User: What surface of the target does this nanobody cover? The target is an acetyltransferase from Nonlabens, possibly just one domain of it.

Target: MKRKDLEQQYKELGNQLPMQYPDLNFKNHCYWRIALDQAVGDQWNRHISSPAYKNLSDQQLEDVVSHLKSYQQDEKLLDQHNRDSLKWRGKL

Starting nanobody: QVQLQESGGGLVQAGGSLRLSCAVSGSISSINYLGWYRQAPGKQREFVASIFSSGNINYRDSVKGRFTISRDNAKNTVYLQMNSLKPEDTAVYYCNAATPVDASSGRYRSYWGQGTQVTVSS

Backbone model:
């Protein structure tokens, strides 16, 4: 899959997910952070330069987009991944 | 200001097909996202399919290969072709549209239709 197509999906999915889960009160960057942390297995900014979507490997970006797609249909997975992010960031 | 009207629901036997339509009317500068959701009695509304202004399409895993979302931009209409229908597809199907309010903050205004009933008998 071309890098440009993955970056477009990354942006679109992060912008759409807040509309799907208004009660969570998460913004677009919250969904990106959750998916990025999961793809890296840690607080992503310890490993990847900003902006993340330009500096991920192609495989990492594919993983992030896959996570974002999963959140469209699996709120329990989203909640689990959010808890993982909080743990890695010392907020749990 | 933006209104959504679903049509095409009904009763069908398992293995059958239906085509849902959602006409978008009212004042709108662009539609960034069109989607279909469904809600069965006693369950939460769940994602079915989405089409973005870029043309990117996503499906819920359980409908992938059976359902096809498409869009006619000239008519501001989104379609959901539902093939190989199963009793578990029985639900009220809702059309959803989104337009930007403030793209820099990632805020979008969402619009919903009133739904169309799809009933699949075994």
């Amino acid at each position: 899959m071309k890098r440009k197509d993955l970056e477009q999906q990354y942006k679109e999915l992060g912008n759409q997910l807040p509309m799907q889960y208004p009660d969570l009160n998460f913004k677009n960057h919250c969904y990106w952070r959750i998916a990025l942390d999961q793809a890296v297995g840690d607080q992503w900014n310890r490993h990847i330069s900003s902006p993340a979507y330009k500096n991920l490997s192609d495989q990492q970006l594919e993983d992030v987009v896959s996570h974002l797609k999963s959140y469209q249909q699996d709120e329990k997975l989203l909640d689990q991944h959010n808890r993982d992010s909080l743990k890695w960031r010392g907020k749990l | 200001q933006v209104q959504l009207q679903e049509s095409g629901g009904g009763l069908v036997q398992a293995g059958g097909s239906l085509r849902l339509s959602c006409a978008v009317s009212g004042s709108i500068s662009s539609i960034n996202y069109l989607g279909w959701y469904r809600q069965a009695p006693g369950k939460q509304r769940e994602f079915v399919a989405s089409i973005f202004s870029s043309g990117n399409i996503n499906y819920r895993d359980s409908v992938k290969g059976r359902f096809t979302i498409s869009r006619d931009n000239a008519k501001n209409t989104v379609y959901l072709q539902m093939n190989s229908l199963k009793p578990e597809d029985t639900a009220v199907y809702y059309c959803n549209a989104a337009t930007p309010v403030d793209a820099s903050s990632g805020r979008y205004r969402s619009y919903w239709g009133q739904g169309t009933q799809v009933t699949v008998s075994s």

Model: It covers a helical, glutamine-rich surface: target Q8 to Q20, plus K69, Q72 and Q73. Numbering runs sequentially along each chain, without an antibody scheme. The binder's CDR2 lies over target E12, CDR1 meets Q16, CDR3 reaches N15 and M19, and the framework touches Q16, Q20, Q72 and Q73. All structures and binding effects here are computed, not measured.

User: Would the Y59Q variant bind less well than the starting design, our running best?

Model: Yes, it is predicted to bind far less well. Binder Y59, in CDR2, only grazes target Q73, yet with glutamine no reliable pose emerges. So faint a contact doesn't explain the loss; the ring may support the binder's own structure.

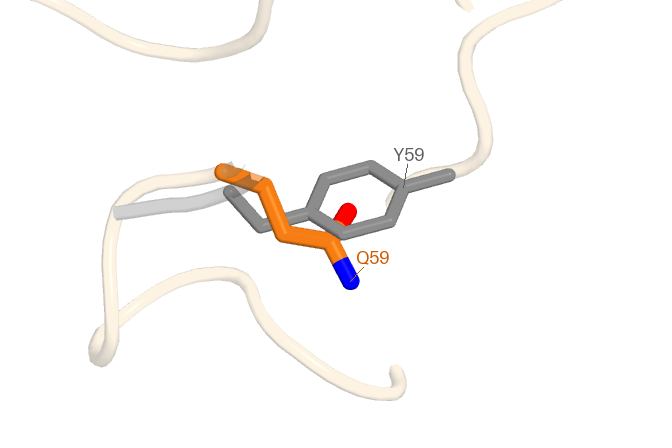
Y59Q, with the old side chain gray and the new one orange; target residues, blue in these close-ups, are too distant to appear. The close-ups each come from a single predicted structure, whose polar contacts are dashed; the text counts only contacts that most of the models share.

User: What happens to binding with Y108V/S110R?

Model: It likely stays put. In CDR3, V108 keeps the tyrosine's contact with target M19 but loses N15. R110, where serine hardly reached M19, hydrogen-bonds to the target backbone at P18 and M19 and rests against M19 and P22. The pose shifts and binder Y33 and Y37 lose target Q16, so gains and losses may cancel.

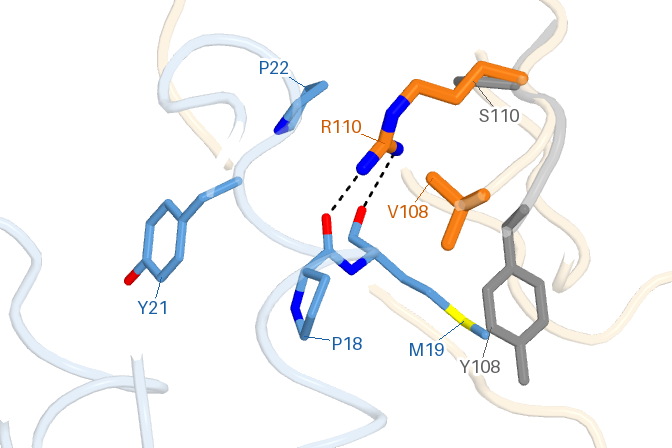
Y108V/S110R near target P18, M19, Y21 and P22, with the old binder laid onto the new pose.

User: Does F52H leave the target bound more firmly?

Model: No, less firmly, by prediction. Binder F52, in CDR2, lies across target E12, L13 and Q16. Histidine instead hydrogen-bonds to the backbone of target R46 in a different pose. The smaller, more polar ring probably suits the original patch less well.

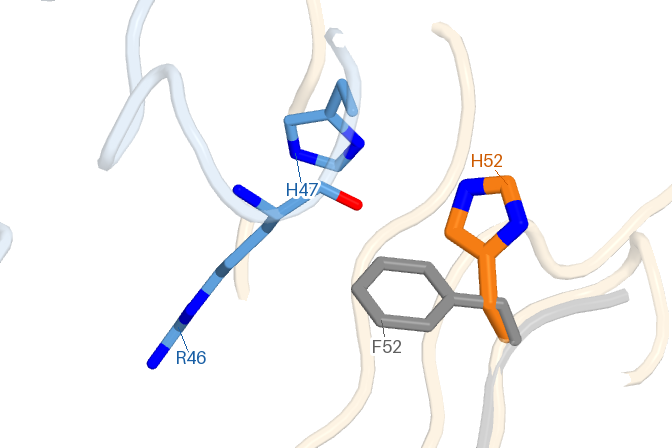
F52H near target R46 and H47, with the old binder laid onto the new pose.

User: Should A98D bind worse than the running best?

Model: Yes, it is expected to bind far worse. Binder A98, in CDR3, sits against target M19, and aspartate leaves no dependable pose. Burying a charge beside methionine is plausibly costly.

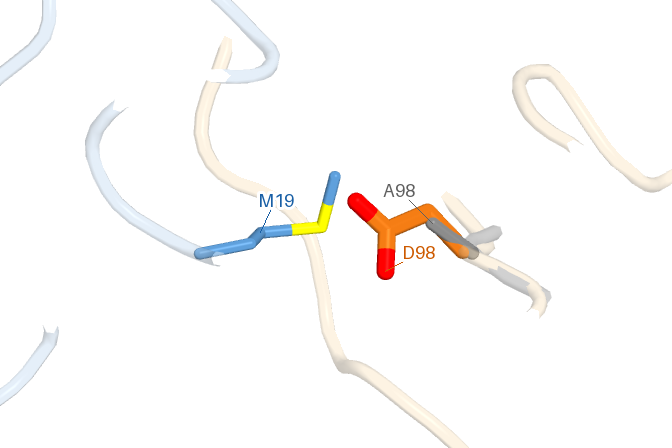
A98D beside target M19, laid onto the earlier pose.

User: Sort S50F/S105A: stronger binder, weaker binder or no change?

Model: No real change is predicted. In CDR2, S50 just brushes target Q72, whereas F50 packs against Q16. In CDR3, position 105 stays at the fringe of target N28. Binder Y33 gains M19, but F52, N56 and N58 lose target L13, Q9 and K69 respectively, apparently an even trade.

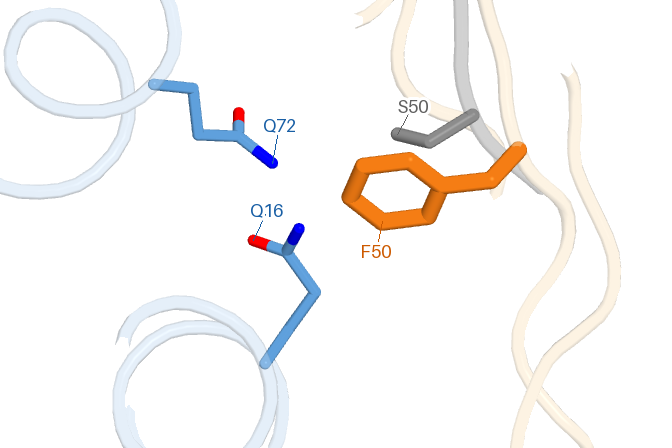
S50F with target Q16 and Q72.

User: Would S54D/N56D bind less well than the running best?

Model: Yes, far less well in the prediction, with no trustworthy pose. Both original CDR2 residues hydrogen-bond to target E12, with S54 also touching Q8 and N56 touching Q9. Two new negative charges near a glutamate may be repelled, though neither mutation can be blamed alone.

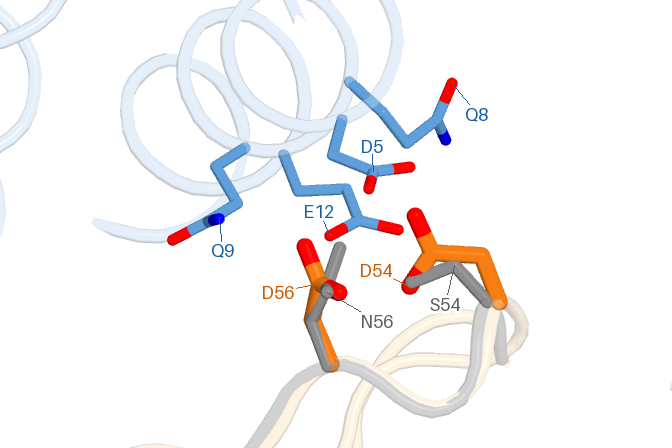
S54D/N56D near target D5, Q8, Q9 and E12, laid onto the earlier pose.

User: What happens to binding with Y33G?

Model: It likely goes down. Binder Y33, in CDR1, leans on target Q16. Glycine removes that side chain and no convincing pose remains, suggesting that the ring helps seat the binder.

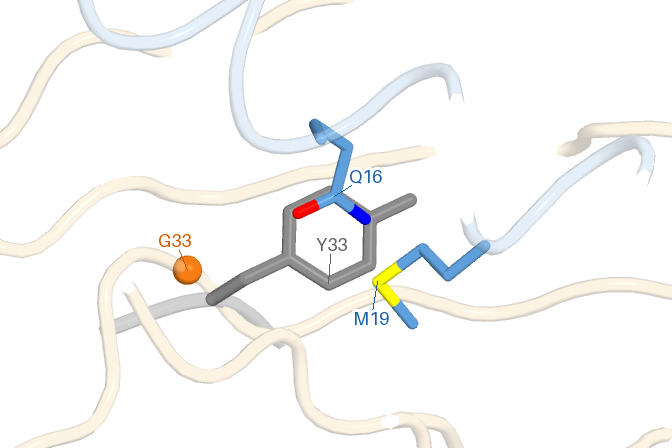
Y33G with target Q16 and M19.

User: Does S110G leave the target bound more firmly?

Model: Yes, far more firmly in the model, and it becomes the running best. Serine and glycine at this CDR3 position both scarcely reach target M19, so contacts don't explain the gain. Dropping the hydroxyl may let the loop settle better.

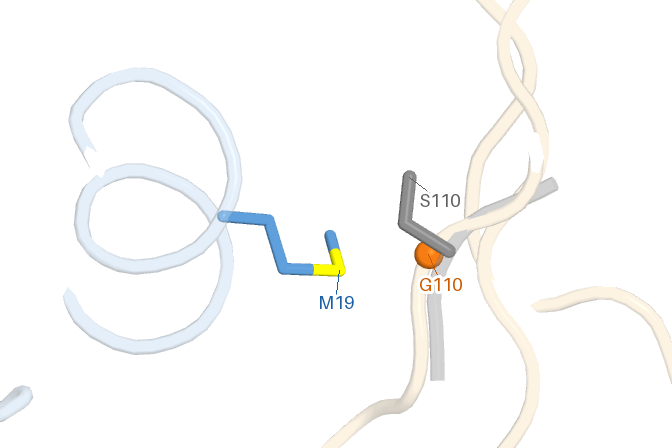
S110G with target M19.

User: Should G110A bind worse than this running best?

Model: No, it is expected to bind about the same, so G110 stays. Alanine's methyl rests on target M19, which glycine hardly touches. This suggests that glycine's flexibility isn't essential and a small nonpolar residue serves too.

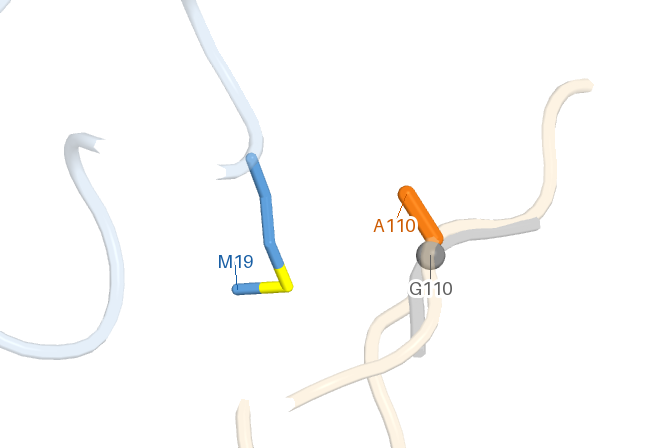
G110A with target M19.

User: Is N58D a stronger binder, a weaker binder or no change?

Model: A weaker binder, by prediction. In the running best, CDR2's N58 touches target K69 and hydrogen-bonds to Q72. Aspartate keeps that bond but loses K69, despite their opposite charges. The pose shifts, with binder N32 and Y33 moving onto target M19 while Y33 and Y37 lose Q16, which may account for the drop.

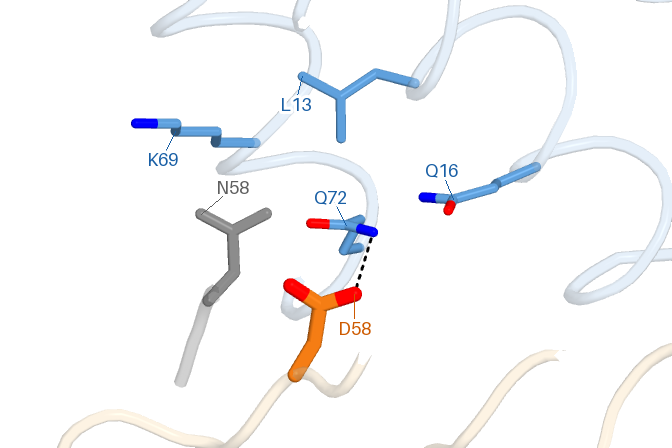
N58D with target L13, Q16, K69 and Q72.

User: Would F52I bind less well than the running best?

Model: Yes, the prediction is far weaker binding. Isoleucine touches target Q9 and E12, giving up the ring's hold on L13 and Q16. The pose shifts, and binder S54 and N56 lose their hydrogen bonds to E12. Being hydrophobic seems insufficient here; the flat shape probably matters.

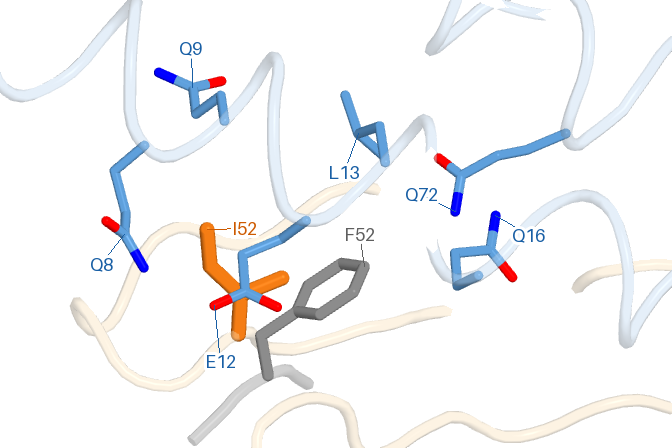
F52I with target Q8, Q9, E12, L13, Q16 and Q72.

User: What happens to binding with N58L?

Model: It likely drops sharply. Leucine trades target K69 and the Q72 hydrogen bond for contact with L13. Binder F52 loses L13, N56 loses Q9, and Y37 loses a hydrogen bond to target Q20. The greasy side chain may intrude on its neighbors.

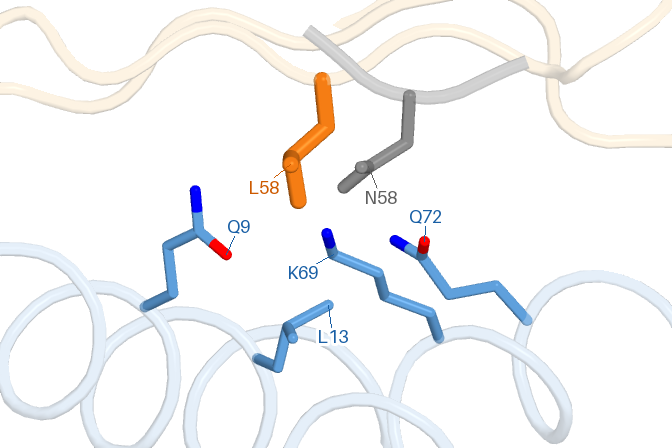
N58L with target Q9, L13, K69 and Q72.

User: Does Y108F leave the target bound more firmly?

Model: No, far less firmly in the model. Both rings lie against target N15 and M19, so contacts don't explain it. Only the hydroxyl differs, yet valine was tolerated here alongside S110R, so its value may depend on context.

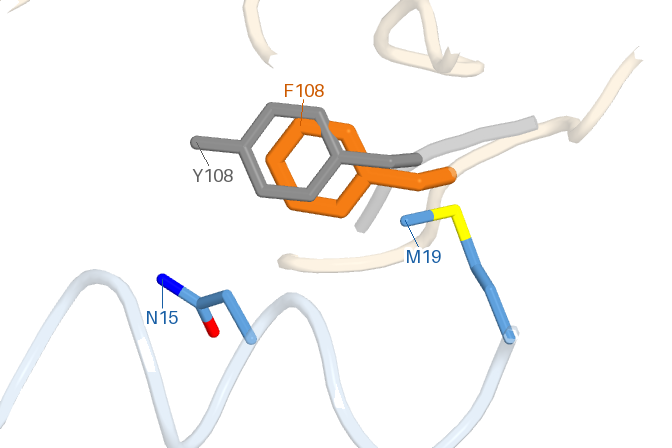
Y108F with target N15 and M19.

User: Should Y33K/R109G bind worse than the running best?

Model: Yes, far worse is the prediction, and no reliable pose appears. Lysine replaces the binder's ring on target Q16, while glycine replaces a CDR3 arginine that only skims M19. The lost ring or a looser loop could be responsible.

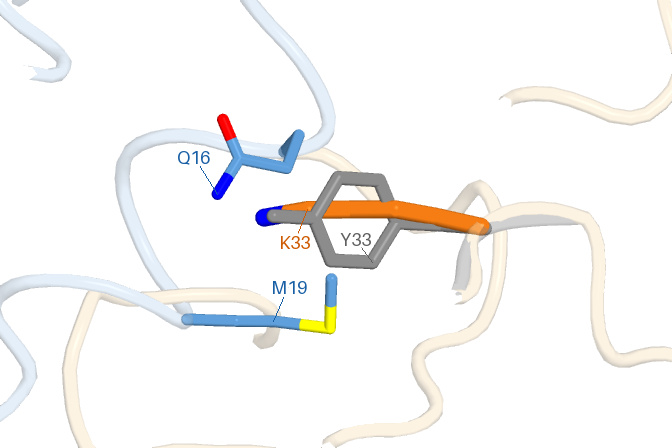
Y33K near target Q16 and M19, laid onto the earlier pose.

User: Where does Y33R fall: stronger, weaker or unchanged?

Model: It is predicted to be much weaker. Arginine still touches target Q16, but binder Y37 loses its hydrogen bond to Q16 and S54 loses target Q8. A flexible, charged side chain seems a poor substitute for the rigid ring.

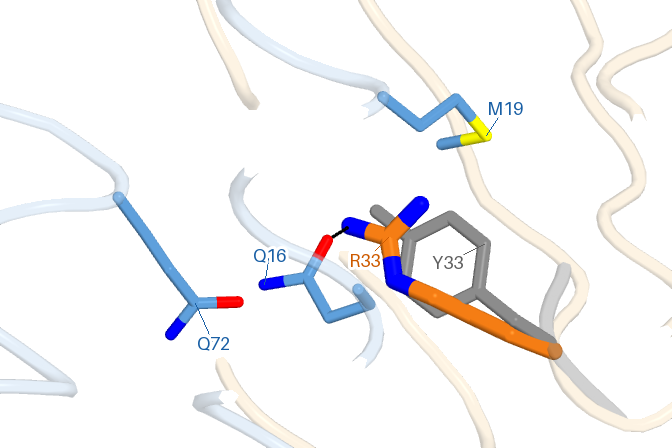
Y33R with target Q16, M19 and Q72.

User: Would Y33T bind less well than the running best?

Model: Yes, far less well, as modelled. Threonine also keeps target Q16. Binder N96 gains M19 and Y108 gains a hydrogen bond to N15, but Y108 loses M19 and Y37 loses its bond to Q20. Simply touching Q16 appears insufficient without tyrosine's broad face.

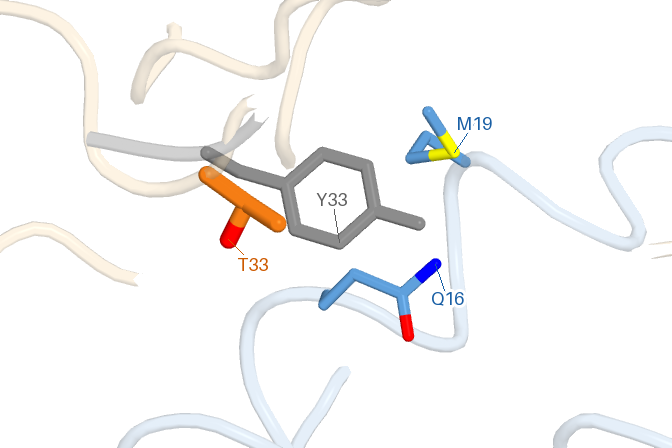
Y33T with target Q16 and M19.

User: What happens to binding with F52Y/S54R?

Model: It likely falls a long way. The pose shifts: Y52 meets target Q16 and M19, leaving E12 and L13, and R54 finds no lasting partner where serine held Q8 and E12. Binder Y33 and Y37 also lose Q16. Either mutation's added bulk could dislodge CDR2.

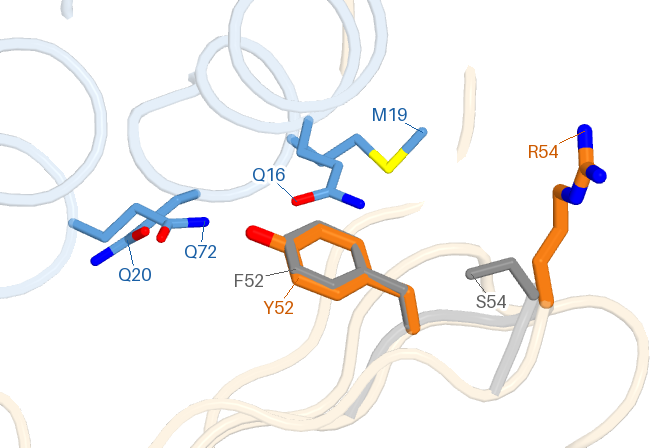
F52Y/S54R near target Q16, M19, Q20 and Q72, with the old binder laid onto the new pose.

User: Does N56D/A98L leave the target bound more firmly?

Model: Yes, more firmly by prediction, making it the running best. D56 gives up asparagine's hydrogen bond to target E12, but forms a salt bridge with K69, hydrogen-bonds to Q9 and touches M1. L98 leaves alanine's partner, target M19, to lie across E12, N15 and Q16.

The pose shifts: binder Y33 and Y37 gain hydrogen bonds to target Q72, while Y37 loses its bond to Q20, F52 loses Q16 and S54 loses Q8. Charge pairing and fuller packing may both help, but neither is isolated. Since D56 is accepted here, the earlier S54D/N56D loss may stem from D54 or the paired charges.

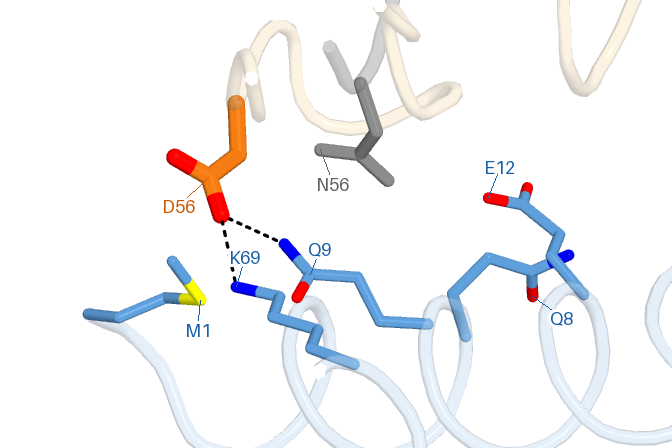
N56D with target M1, Q8, Q9, E12 and K69.

User: Should N58S bind worse than this running best?

Model: No, it is expected to bind about the same, so N58 stays. In the shifted pose, binder N58 only grazes target K69, Q72 and Q73, and serine grazes just K69. There seems little to lose.

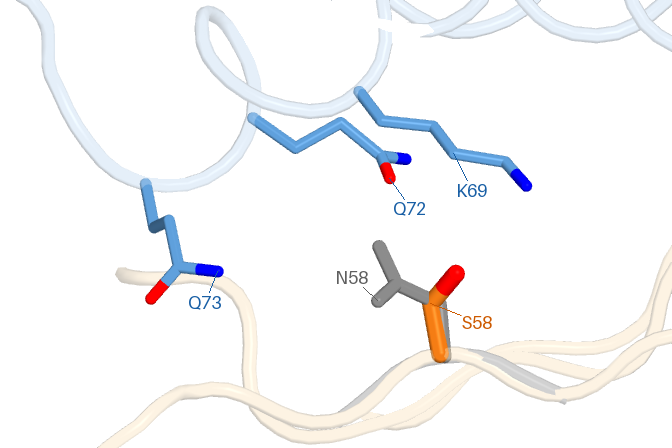
N58S with target K69, Q72 and Q73.

User: Which design is best overall?

Model: The one carrying N56D/A98L/S110G. It is predicted to bind far better than the start, with a confidently modelled interface.

Final nanobody: QVQLQESGGGLVQAGGSLRLSCAVSGSISSINYLGWYRQAPGKQREFVASIFSSGDINYRDSVKGRFTISRDNAKNTVYLQMNSLKPEDTAVYYCNALTPVDASSGRYRGYWGQGTQVTVSS

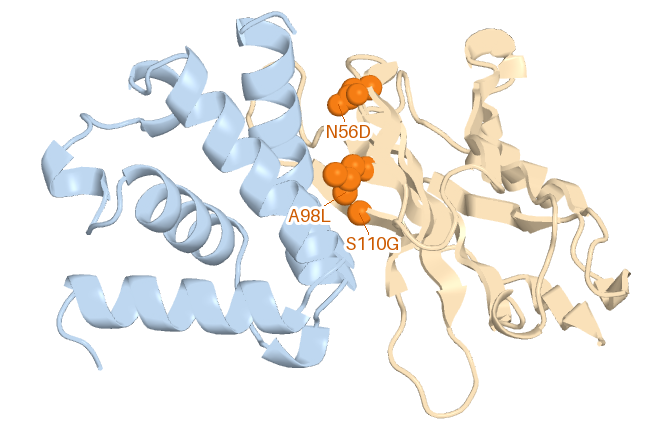
The whole final complex, with the target pale blue, the binder pale orange and the side chains that differ from the start as orange spheres.

User: What does this target want from a binder?

Model: The predictions favor aromatic rings laid across its helices, edged with hydrogen bonds. Binder Y33 rests on target Q16 and bonds to Q72, while F52 covers Q9, E12, L13 and K69; every variant replacing either fares worse. Framework Y37 and F47, never mutated, add contacts spanning target Q16, Q20, Q72 and Q73. Binder Y108, now along target Q8, K11, E12 and N15, is favored over phenylalanine, and Y59 over glutamine.

Around those rings, the predictions favor aspartate at binder 56, facing target K69, together with leucine at 98. They also favor glycine or alanine at 110, serine retained at 54, and a small, neutral polar residue at 58. They disfavor aspartate at 98, aspartates at both 54 and 56, leucine or aspartate at 58, and giving up the rings at 33 and 52.